# Side chains at a minibinder's interface with dihydrofolate reductase

The target was dihydrofolate reductase from Leptotrichiaceae.

Target sequence: MLKIIVATGKNREIGKDNKLLWHLPEDLKHFKNLTKNSTVIMGYNTYLSIGRPLPNRKNIVICDKDIEIEGVIIYNDLKKCLSENTDAYIIGGQSIYEQTLDYVSELHISYIDKAYEDADTYFPEYEDKFKLKYSEKKTGFEYRVYEKME

Starting binder sequence: RSHLEYLEEAAAERNPDEKTHLIRVVLNYVIETVPNDDKDLERAWRMFDRIVDTEDPAEKARRQQELIDYLRGYIERRFPDEYARGKAELARQ

Backbone model:
């Protein structure tokens, strides 16, 4: 099953200048619990923001450059990546979310009930394609799971 | 790169907002590598919150240095072999 995991502000904000807009350690623990021992798929800019491979996970980076990174599997073709890695979390950024939205079965959203007017990156519109399946209040965010309609 | 090397990059940063960001990057990665109930890391995050809430530049700089010093000790205790390698690498630079 392909899934997206993302933390967003009230208006789908996810970042500014390749940086997160918030600091929520409880969301970081939540992310770790959900993705640990699984495959994570990310864009190159997201990898650069983390700086190192996430431990205890298979780390896949989508990158057009001919590079090797210790602890990371590089794909230059997103569709090939998705066909070969069918049980994974897509962890960003904006471009990867936009390109993968039609391929995932579930969205795991950490909803932060604040507006961030300075944001320059956003999660794509999703409520016309996904319906809310589950929600749970956490410290500092609401955990929401959406499932693909049809 | 080791936790210590990233922390010393944060310590060397002169721009206060960028320094806060680099400290957060260290905290974000450390949380991935330790148990979720690590009380010493929870204390570090509370110290970080105080930095974010500080408007006075001199007080912010003091609180940033306090957290950097705390994290240096934390990293040495929690990751002693990595810390030693990080120190050796920094000495070569």
């Amino acid at each position: 099953m392909l899934k997206i995991i993302v933390a967003t502000g009230k208006n789908r904000e996810i970042g500014k200048d390749n940086k997160l807009l918030w600091h929520l350690p409880e969301d970081l623990k939540h992310f770790k619990n959900l993705t640990k021992n699984s495959t994570v798929i990310m864009g190159y800019n997201t990898y650069l923001s983390i700086g190192r491979p996430l431990p205890n996970r298979k780390n896949i980076v989508i990158c057009d450059k001919d590079i090797e990174i210790e602890g990371v599997i590089i794909y230059n073709d997103l569709k090939k990546c998705l066909s070969e890695n069918t049980d994974a979390y897509i962890i960003g950024g904006q471009s990867i979310y936009e390109q993968t939205l039609d391929y995932v079965s579930e969205l795991h959203i950490s909803y932060i009930d604040k507006a961030y007017e300075d944001a320059d990156t956003y999660f794509p519109e999703y409520e016309d394609k996904f319906k809310l399946k589950y929600s749970e209040k956490k410290t500092g965010f609401e955990y929401r799971v959406y499932e693909k309609m049809e | 790169r080791s936790h210590l090397e990233y922390l010393e990059e944060a310590a060397a940063e002169r721009n206060p907002d960028e320094k806060t960001h680099l400290i957060r990057v260290v905290l974000n990665y450390v949380i991935e590598t330790v148990p979720n109930d690590d009380k010493d890391l929870e204390r570090a995050w509370r110290m970080f919150d105080r930095i974010v809430d500080t408007e006075d530049p001199a007080e912010k700089a003091r609180r940033q240095q306090e957290l950097i010093d705390y994290l240096r000790g934390y990293i040495e205790r929690r990751f002693p072999d990595e810390y030693a390698r990080g120190k050796a690498e920094l000495a070569r630079q």

All structures and all effects of sequence changes were predicted by computation, not measured.

## Helices 2 and 3 and the loop between them

The first mutant combined p.His21Tyr in binder helix 2 with p.Asn36Glu in the following loop, and predicted affinity fell. His21 had rested against target Lys19, while Asn36 had hydrogen-bonded to target Lys29, Lys32 and Asn33. The mutant could not be placed reliably on the target, so its contacts were unknown, and neither swap could be blamed alone. The starting binder remained the reference, meaning the best design so far.

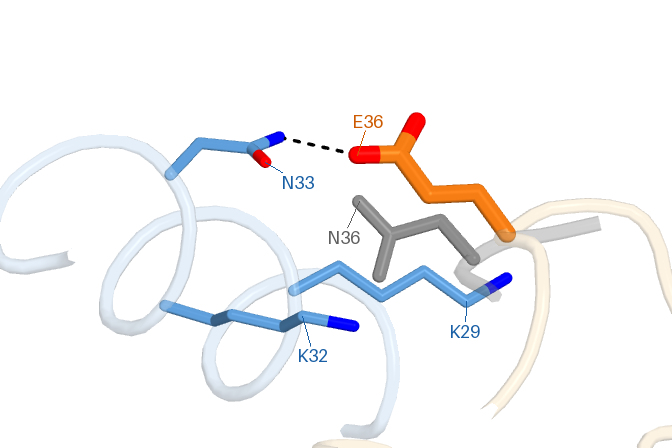
The p.Asn36Glu swap is shown with the old side chain in gray, the new one in orange, and target Lys29, Lys32 and Asn33 in blue. Only one of the repeated predictions is pictured each time, with dashes for its possible hydrogen bonds; the text follows the consensus of the predictions, so the two can differ.

In helix 3, p.Asp49His raised predicted affinity sharply and entered the reference. Asp49 had hydrogen-bonded to target His23. The histidine bonded to that residue's backbone and lay against target Pro25, while binder Arg24 lost its bond to the backbone of target Trp22. The gain may have come from the added packing, or from removing a carboxylate that was costly to shield from water.

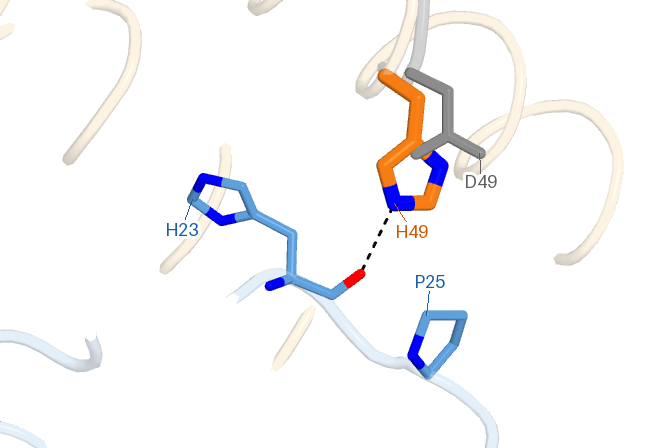
The p.Asp49His swap is shown beside target His23 and Pro25.

Next door, p.Phe48Tyr was predicted to be harmful and was dropped. Both rings packed against target His23. Tyrosine added a hydrogen bond to it, and binder Arg24 regained its bond to target Trp22. These contacts did not explain the loss, a reminder that extra hydrogen bonds need not improve a design.

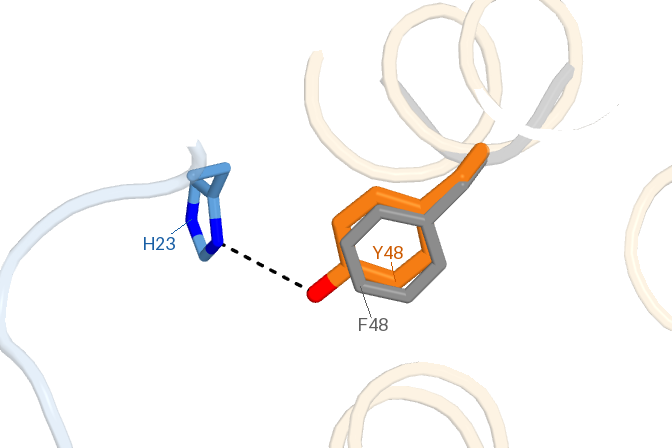
The p.Phe48Tyr swap is shown with target His23.

Two helix 2 swaps, p.Arg24Lys and p.Thr33Glu, together raised predicted affinity, and both were carried forward. Lys24 kept the arginine's contacts with target His23 but bonded to the target backbone at Trp22 instead of Leu20. Thr33 had only grazed target Pro55, whereas Glu33 formed a salt bridge with target Arg52. Nearby, binder Tyr29 gained hydrogen bonds to target Ile50 and Arg52, as binder His3 and Tyr6 lost contacts with that target loop. The new charge pair was a plausible contributor, but neither swap was tested alone.

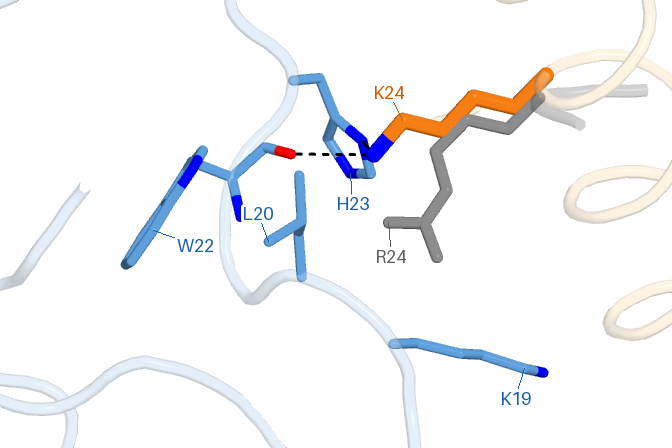
The p.Arg24Lys swap is shown among target Lys19, Leu20, Trp22 and His23.

With the charge reversal p.Lys24Glu, predicted affinity rose again, giving a new reference. Glutamate preserved the packing and hydrogen bond with target His23 and gave up the bond to target Trp22. No added contact accounted for the gain, although an acid may have suited the neighborhood of target Lys19 and His23 better than either basic residue.

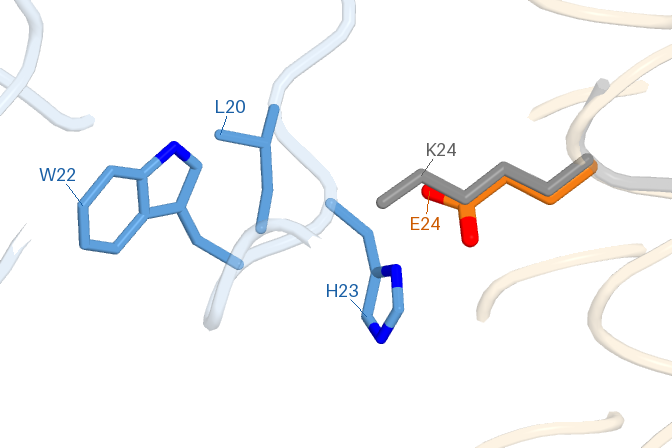
The p.Lys24Glu swap is shown near target Leu20, Trp22 and His23.

## Facing the target loop from Gly51 to Arg57

In helix 1, p.His3Val was predicted to be harmless but no improvement, so the reference stood. His3 had only brushed target Arg52, and valine made no lasting contact. Elsewhere, binder Tyr6 gained a bond to the backbone of target Gly51 and binder Glu32 met target Leu54, while binder Tyr29 lost its bond to target Ile50. The histidine apparently contributed little here.

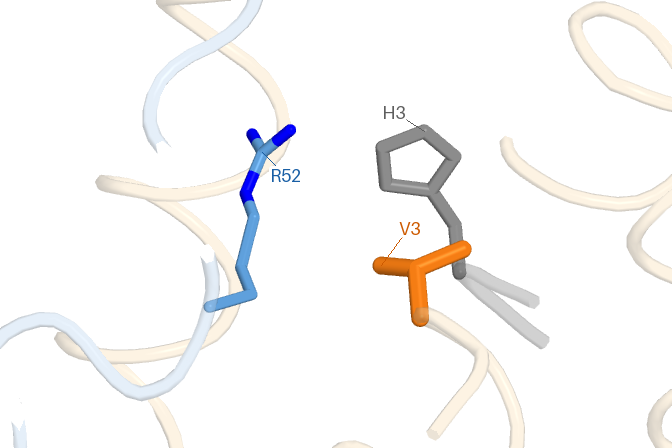
The p.His3Val swap is shown with target Arg52.

Pairing p.Val25Met with p.Glu32Gln in helix 2 left predicted affinity about level, and neither was kept. Val25 had lacked a stable target contact, and methionine just reached target Ser49. Glu32 had formed a salt bridge with target Arg57 and packed against target Lys32 and Pro55. Gln32 instead hydrogen-bonded to the target at Arg57 and the Leu28 backbone, and lay against its Phe31, Leu54 and Pro55.

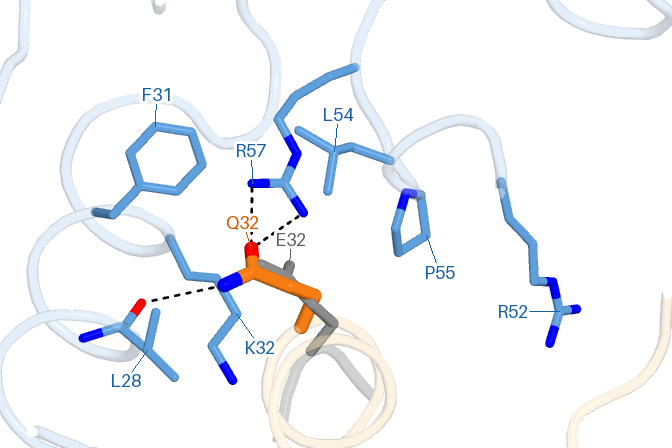
The p.Glu32Gln swap of the double mutant is shown with target residues including Leu28, Phe31, Leu54, Pro55 and Arg57.

On its own, p.Glu32Gln also made no real difference to predicted affinity and was set aside, suggesting that Met25 had mattered little. Glutamine made the same contacts as in the pair. In both mutants, binder His3 and Tyr6 re-engaged the target loop, while binder Tyr29 lost its hydrogen bonds there and binder Glu33 its salt bridge. Gains and losses may have canceled.

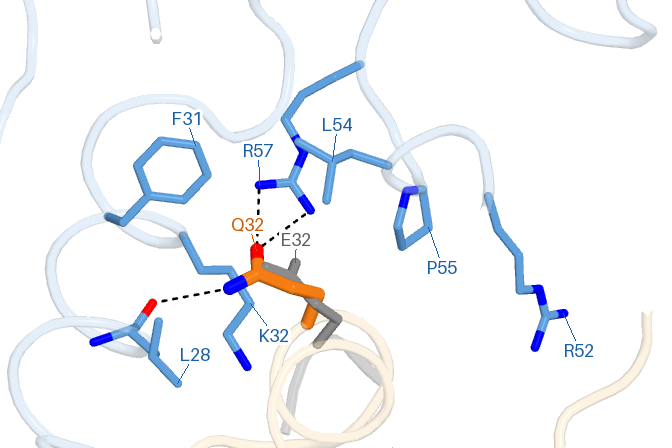
The single p.Glu32Gln swap is shown with target residues including Leu28, Phe31, Arg52 and Arg57.

## Against the target helix from Pro25 to Asn33

Predicted affinity fell with p.Ile31Val in helix 2, so isoleucine stayed. Ile31 had packed against target Pro25, Leu28 and Lys29. Valine, one carbon smaller, kept the backbone hydrogen bond to target Lys32 but packed only against target Leu28. It was probably too short to cover this patch.

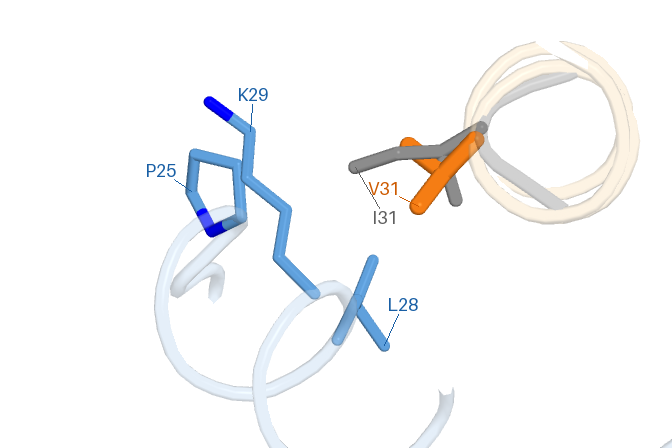
The p.Ile31Val swap is shown against target Pro25, Leu28 and Lys29.

The helix 3 swap p.Glu42Trp was predicted to be very harmful and was rejected. Glu42 had formed a salt bridge with target Lys29, though it also sat near the like charge of target Glu26. Tryptophan lay across target Pro25, Glu26 and Lys29. Its broad ring seemed a poor substitute for the charge pair, even with the repulsion removed.

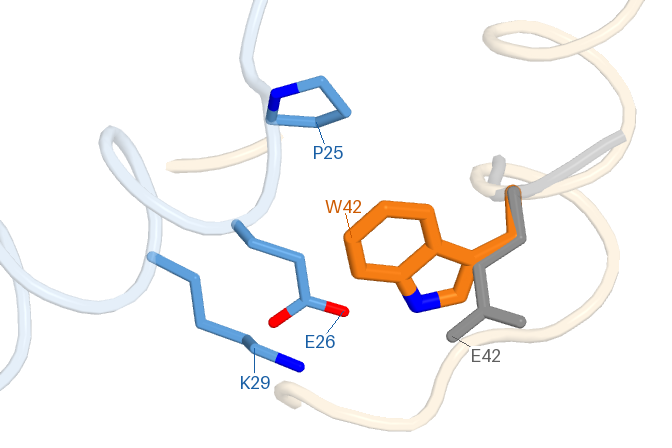
The p.Glu42Trp swap is shown beside target Pro25, Glu26 and Lys29.

When p.Ile31Glu was combined with p.Glu42Arg, predicted affinity fell steeply, and the reference was unchanged. No dependable bound arrangement emerged, so the new contacts could not be read. Putting a charge on the nonpolar patch and replacing the acidic partner of target Lys29 with a base could each have contributed.

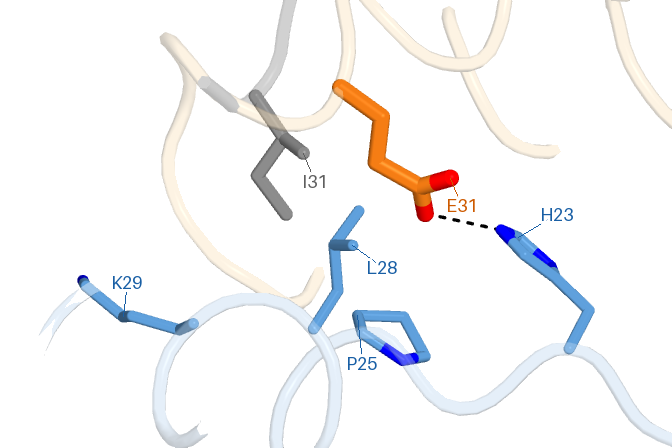
The p.Ile31Glu swap is shown with target His23, Pro25, Leu28 and Lys29.

In the binder loop, p.Asn36His caused a large drop in predicted affinity and was discarded. Histidine retained the backbone hydrogen bond and packing with target Lys29, but lost the asparagine's bonds to target Lys32 and Asn33. A compact amide can donate and accept hydrogen bonds at once, and the ring probably could not reproduce its geometry.

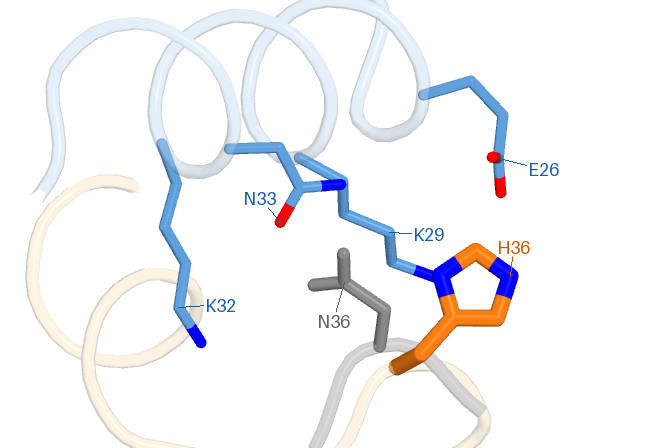
The p.Asn36His swap is shown among target Glu26, Lys29, Lys32 and Asn33.

## Around target Arg52 and across to Lys29

A mutant carrying p.Tyr29Gln in helix 2 and p.His49Gly in helix 3 had about the same predicted affinity as the reference and was not adopted. Like tyrosine, Gln29 bonded to the backbone of target Ile50 and packed against target Arg52. Its own backbone bond to that arginine was lost, but binder Arg1 and His3 gained bonds to it. Gly49 gave up the histidine's contacts with target His23 and Pro25. Either Gln29 offset that loss, or the earlier gain at position 49 had owed much to removing aspartate.

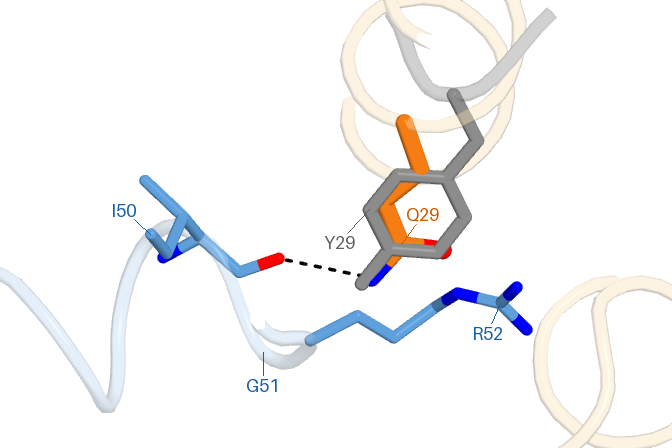
The p.Tyr29Gln swap is shown near target Ile50, Gly51 and Arg52.

Combining p.Tyr29Gln with p.Glu32Gln was predicted to be helpful, and both joined the reference. Gln29 again met target Ile50 and Arg52, with binder Arg1 and His3 also engaging the arginine. Gln32 exchanged the salt bridge to target Arg57 for a hydrogen bond, bonded to the backbone of target Leu28, and packed against target Leu54 and Pro55. Since p.Glu32Gln alone had been neutral, Gln29 made the difference in this setting, perhaps by leaving more room around target Arg52. Whether it would have helped without Gln32 was not tested.

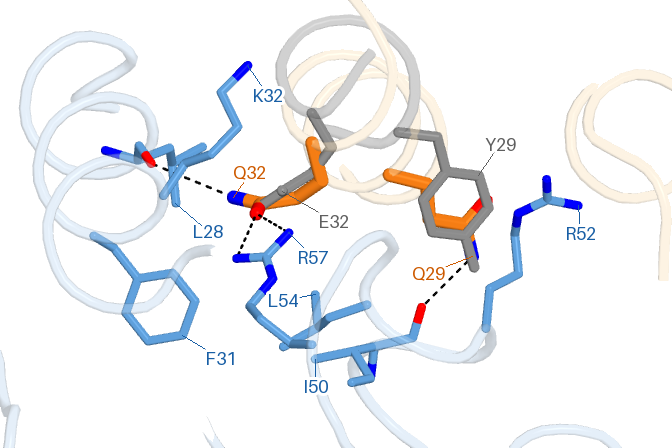
The p.Glu32Gln and p.Tyr29Gln swaps are shown with target residues including Leu28, Ile50, Arg52, Leu54 and Arg57.

Together, p.Arg1Ala at the binder's N terminus and p.Glu42Asp in helix 3 were predicted to be harmless, with no gain to carry forward. Residue 1 bonded to target Arg52 through its backbone, which alanine also supplied. Asp42 preserved the salt bridge with target Lys29, suggesting that charge mattered more than length there.

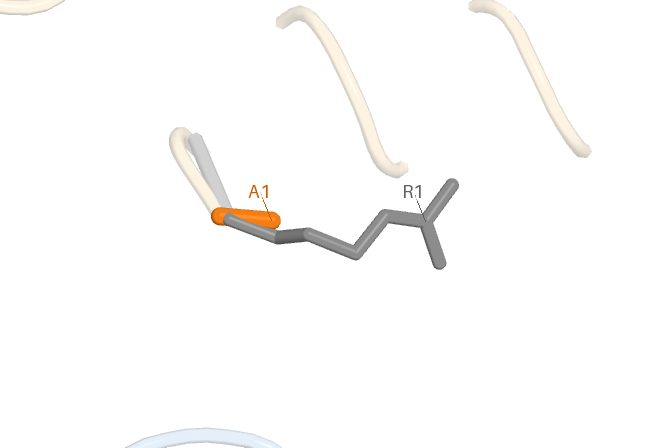
The p.Arg1Ala swap is shown with no target residue near enough to draw.

As a single swap, p.Ile31Glu lowered predicted affinity and was not kept. Glutamate still touched target Leu28 and Lys29 and even added a salt bridge to target Lys32. Like valine, however, it lost target Pro25, supporting the inference that this position needed nonpolar reach.

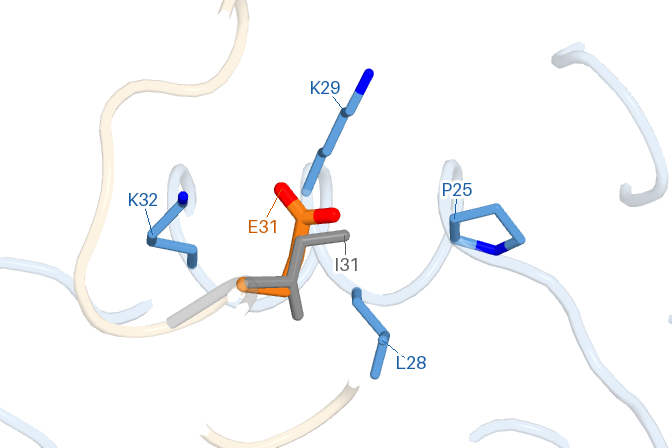
The single p.Ile31Glu swap is shown against target Pro25, Leu28, Lys29 and Lys32.

In helix 5, p.Glu82Asp left predicted affinity essentially unchanged, and the reference kept glutamate. Both acids formed a salt bridge with target Arg52, whose flexible side chain could presumably accommodate either length.

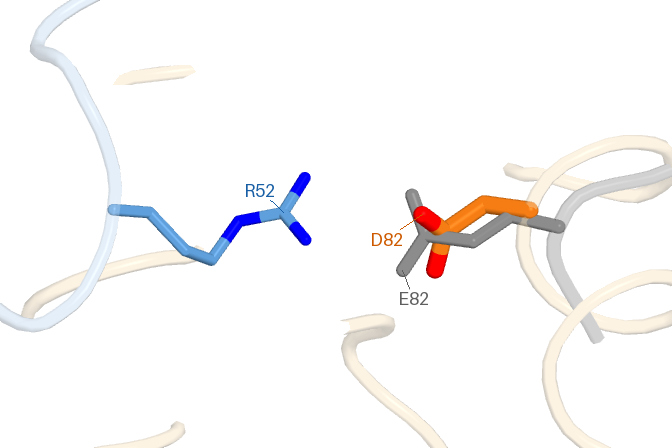
The p.Glu82Asp swap is shown beside target Arg52.

## The interface as a whole

The best design of the series differed from the start by p.Arg24Glu, p.Tyr29Gln, p.Glu32Gln, p.Thr33Glu and p.Asp49His. Its predicted affinity was far higher, and its interface was modeled with confidence.

Final binder sequence: RSHLEYLEEAAAERNPDEKTHLIEVVLNQVIQEVPNDDKDLERAWRMFHRIVDTEDPAEKARRQQELIDYLRGYIERRFPDEYARGKAELARQ

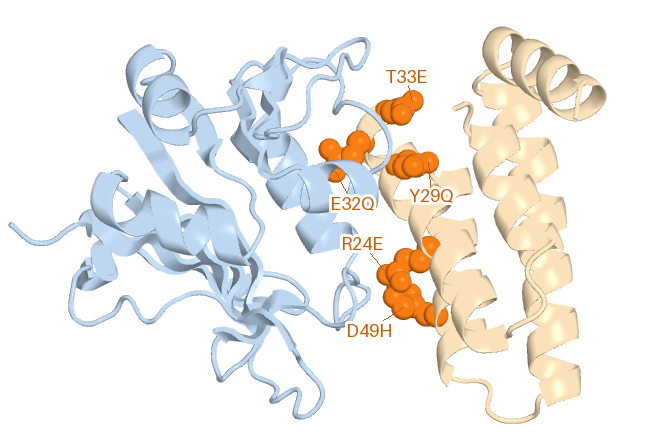
The whole final complex is shown with the target in pale blue, the binder in pale orange, and side chains that differ from the start as orange spheres.

Along the target helix, the predictions favored isoleucine at binder position 31 to cover target Pro25, Leu28 and Lys29, asparagine at 36 to bond with target Lys32 and Asn33, and an acid of either length at 42 to pair with target Lys29. Around target His23, they favored glutamate over lysine at binder position 24, phenylalanine over tyrosine at 48, and histidine over aspartate at 49. Toward target Arg52 and Arg57, they favored glutamines at binder positions 29 and 32 together, with acids at 33 and 82 pairing with target Arg52, though the separate worth of those acids was not established.

Binder positions 1 and 3 appeared tolerant. The changes to avoid, by these predictions, were a shorter or charged side chain at 31, loss of the amide at 36 and loss of the acid at 42, even when the replacement offered new contacts of its own.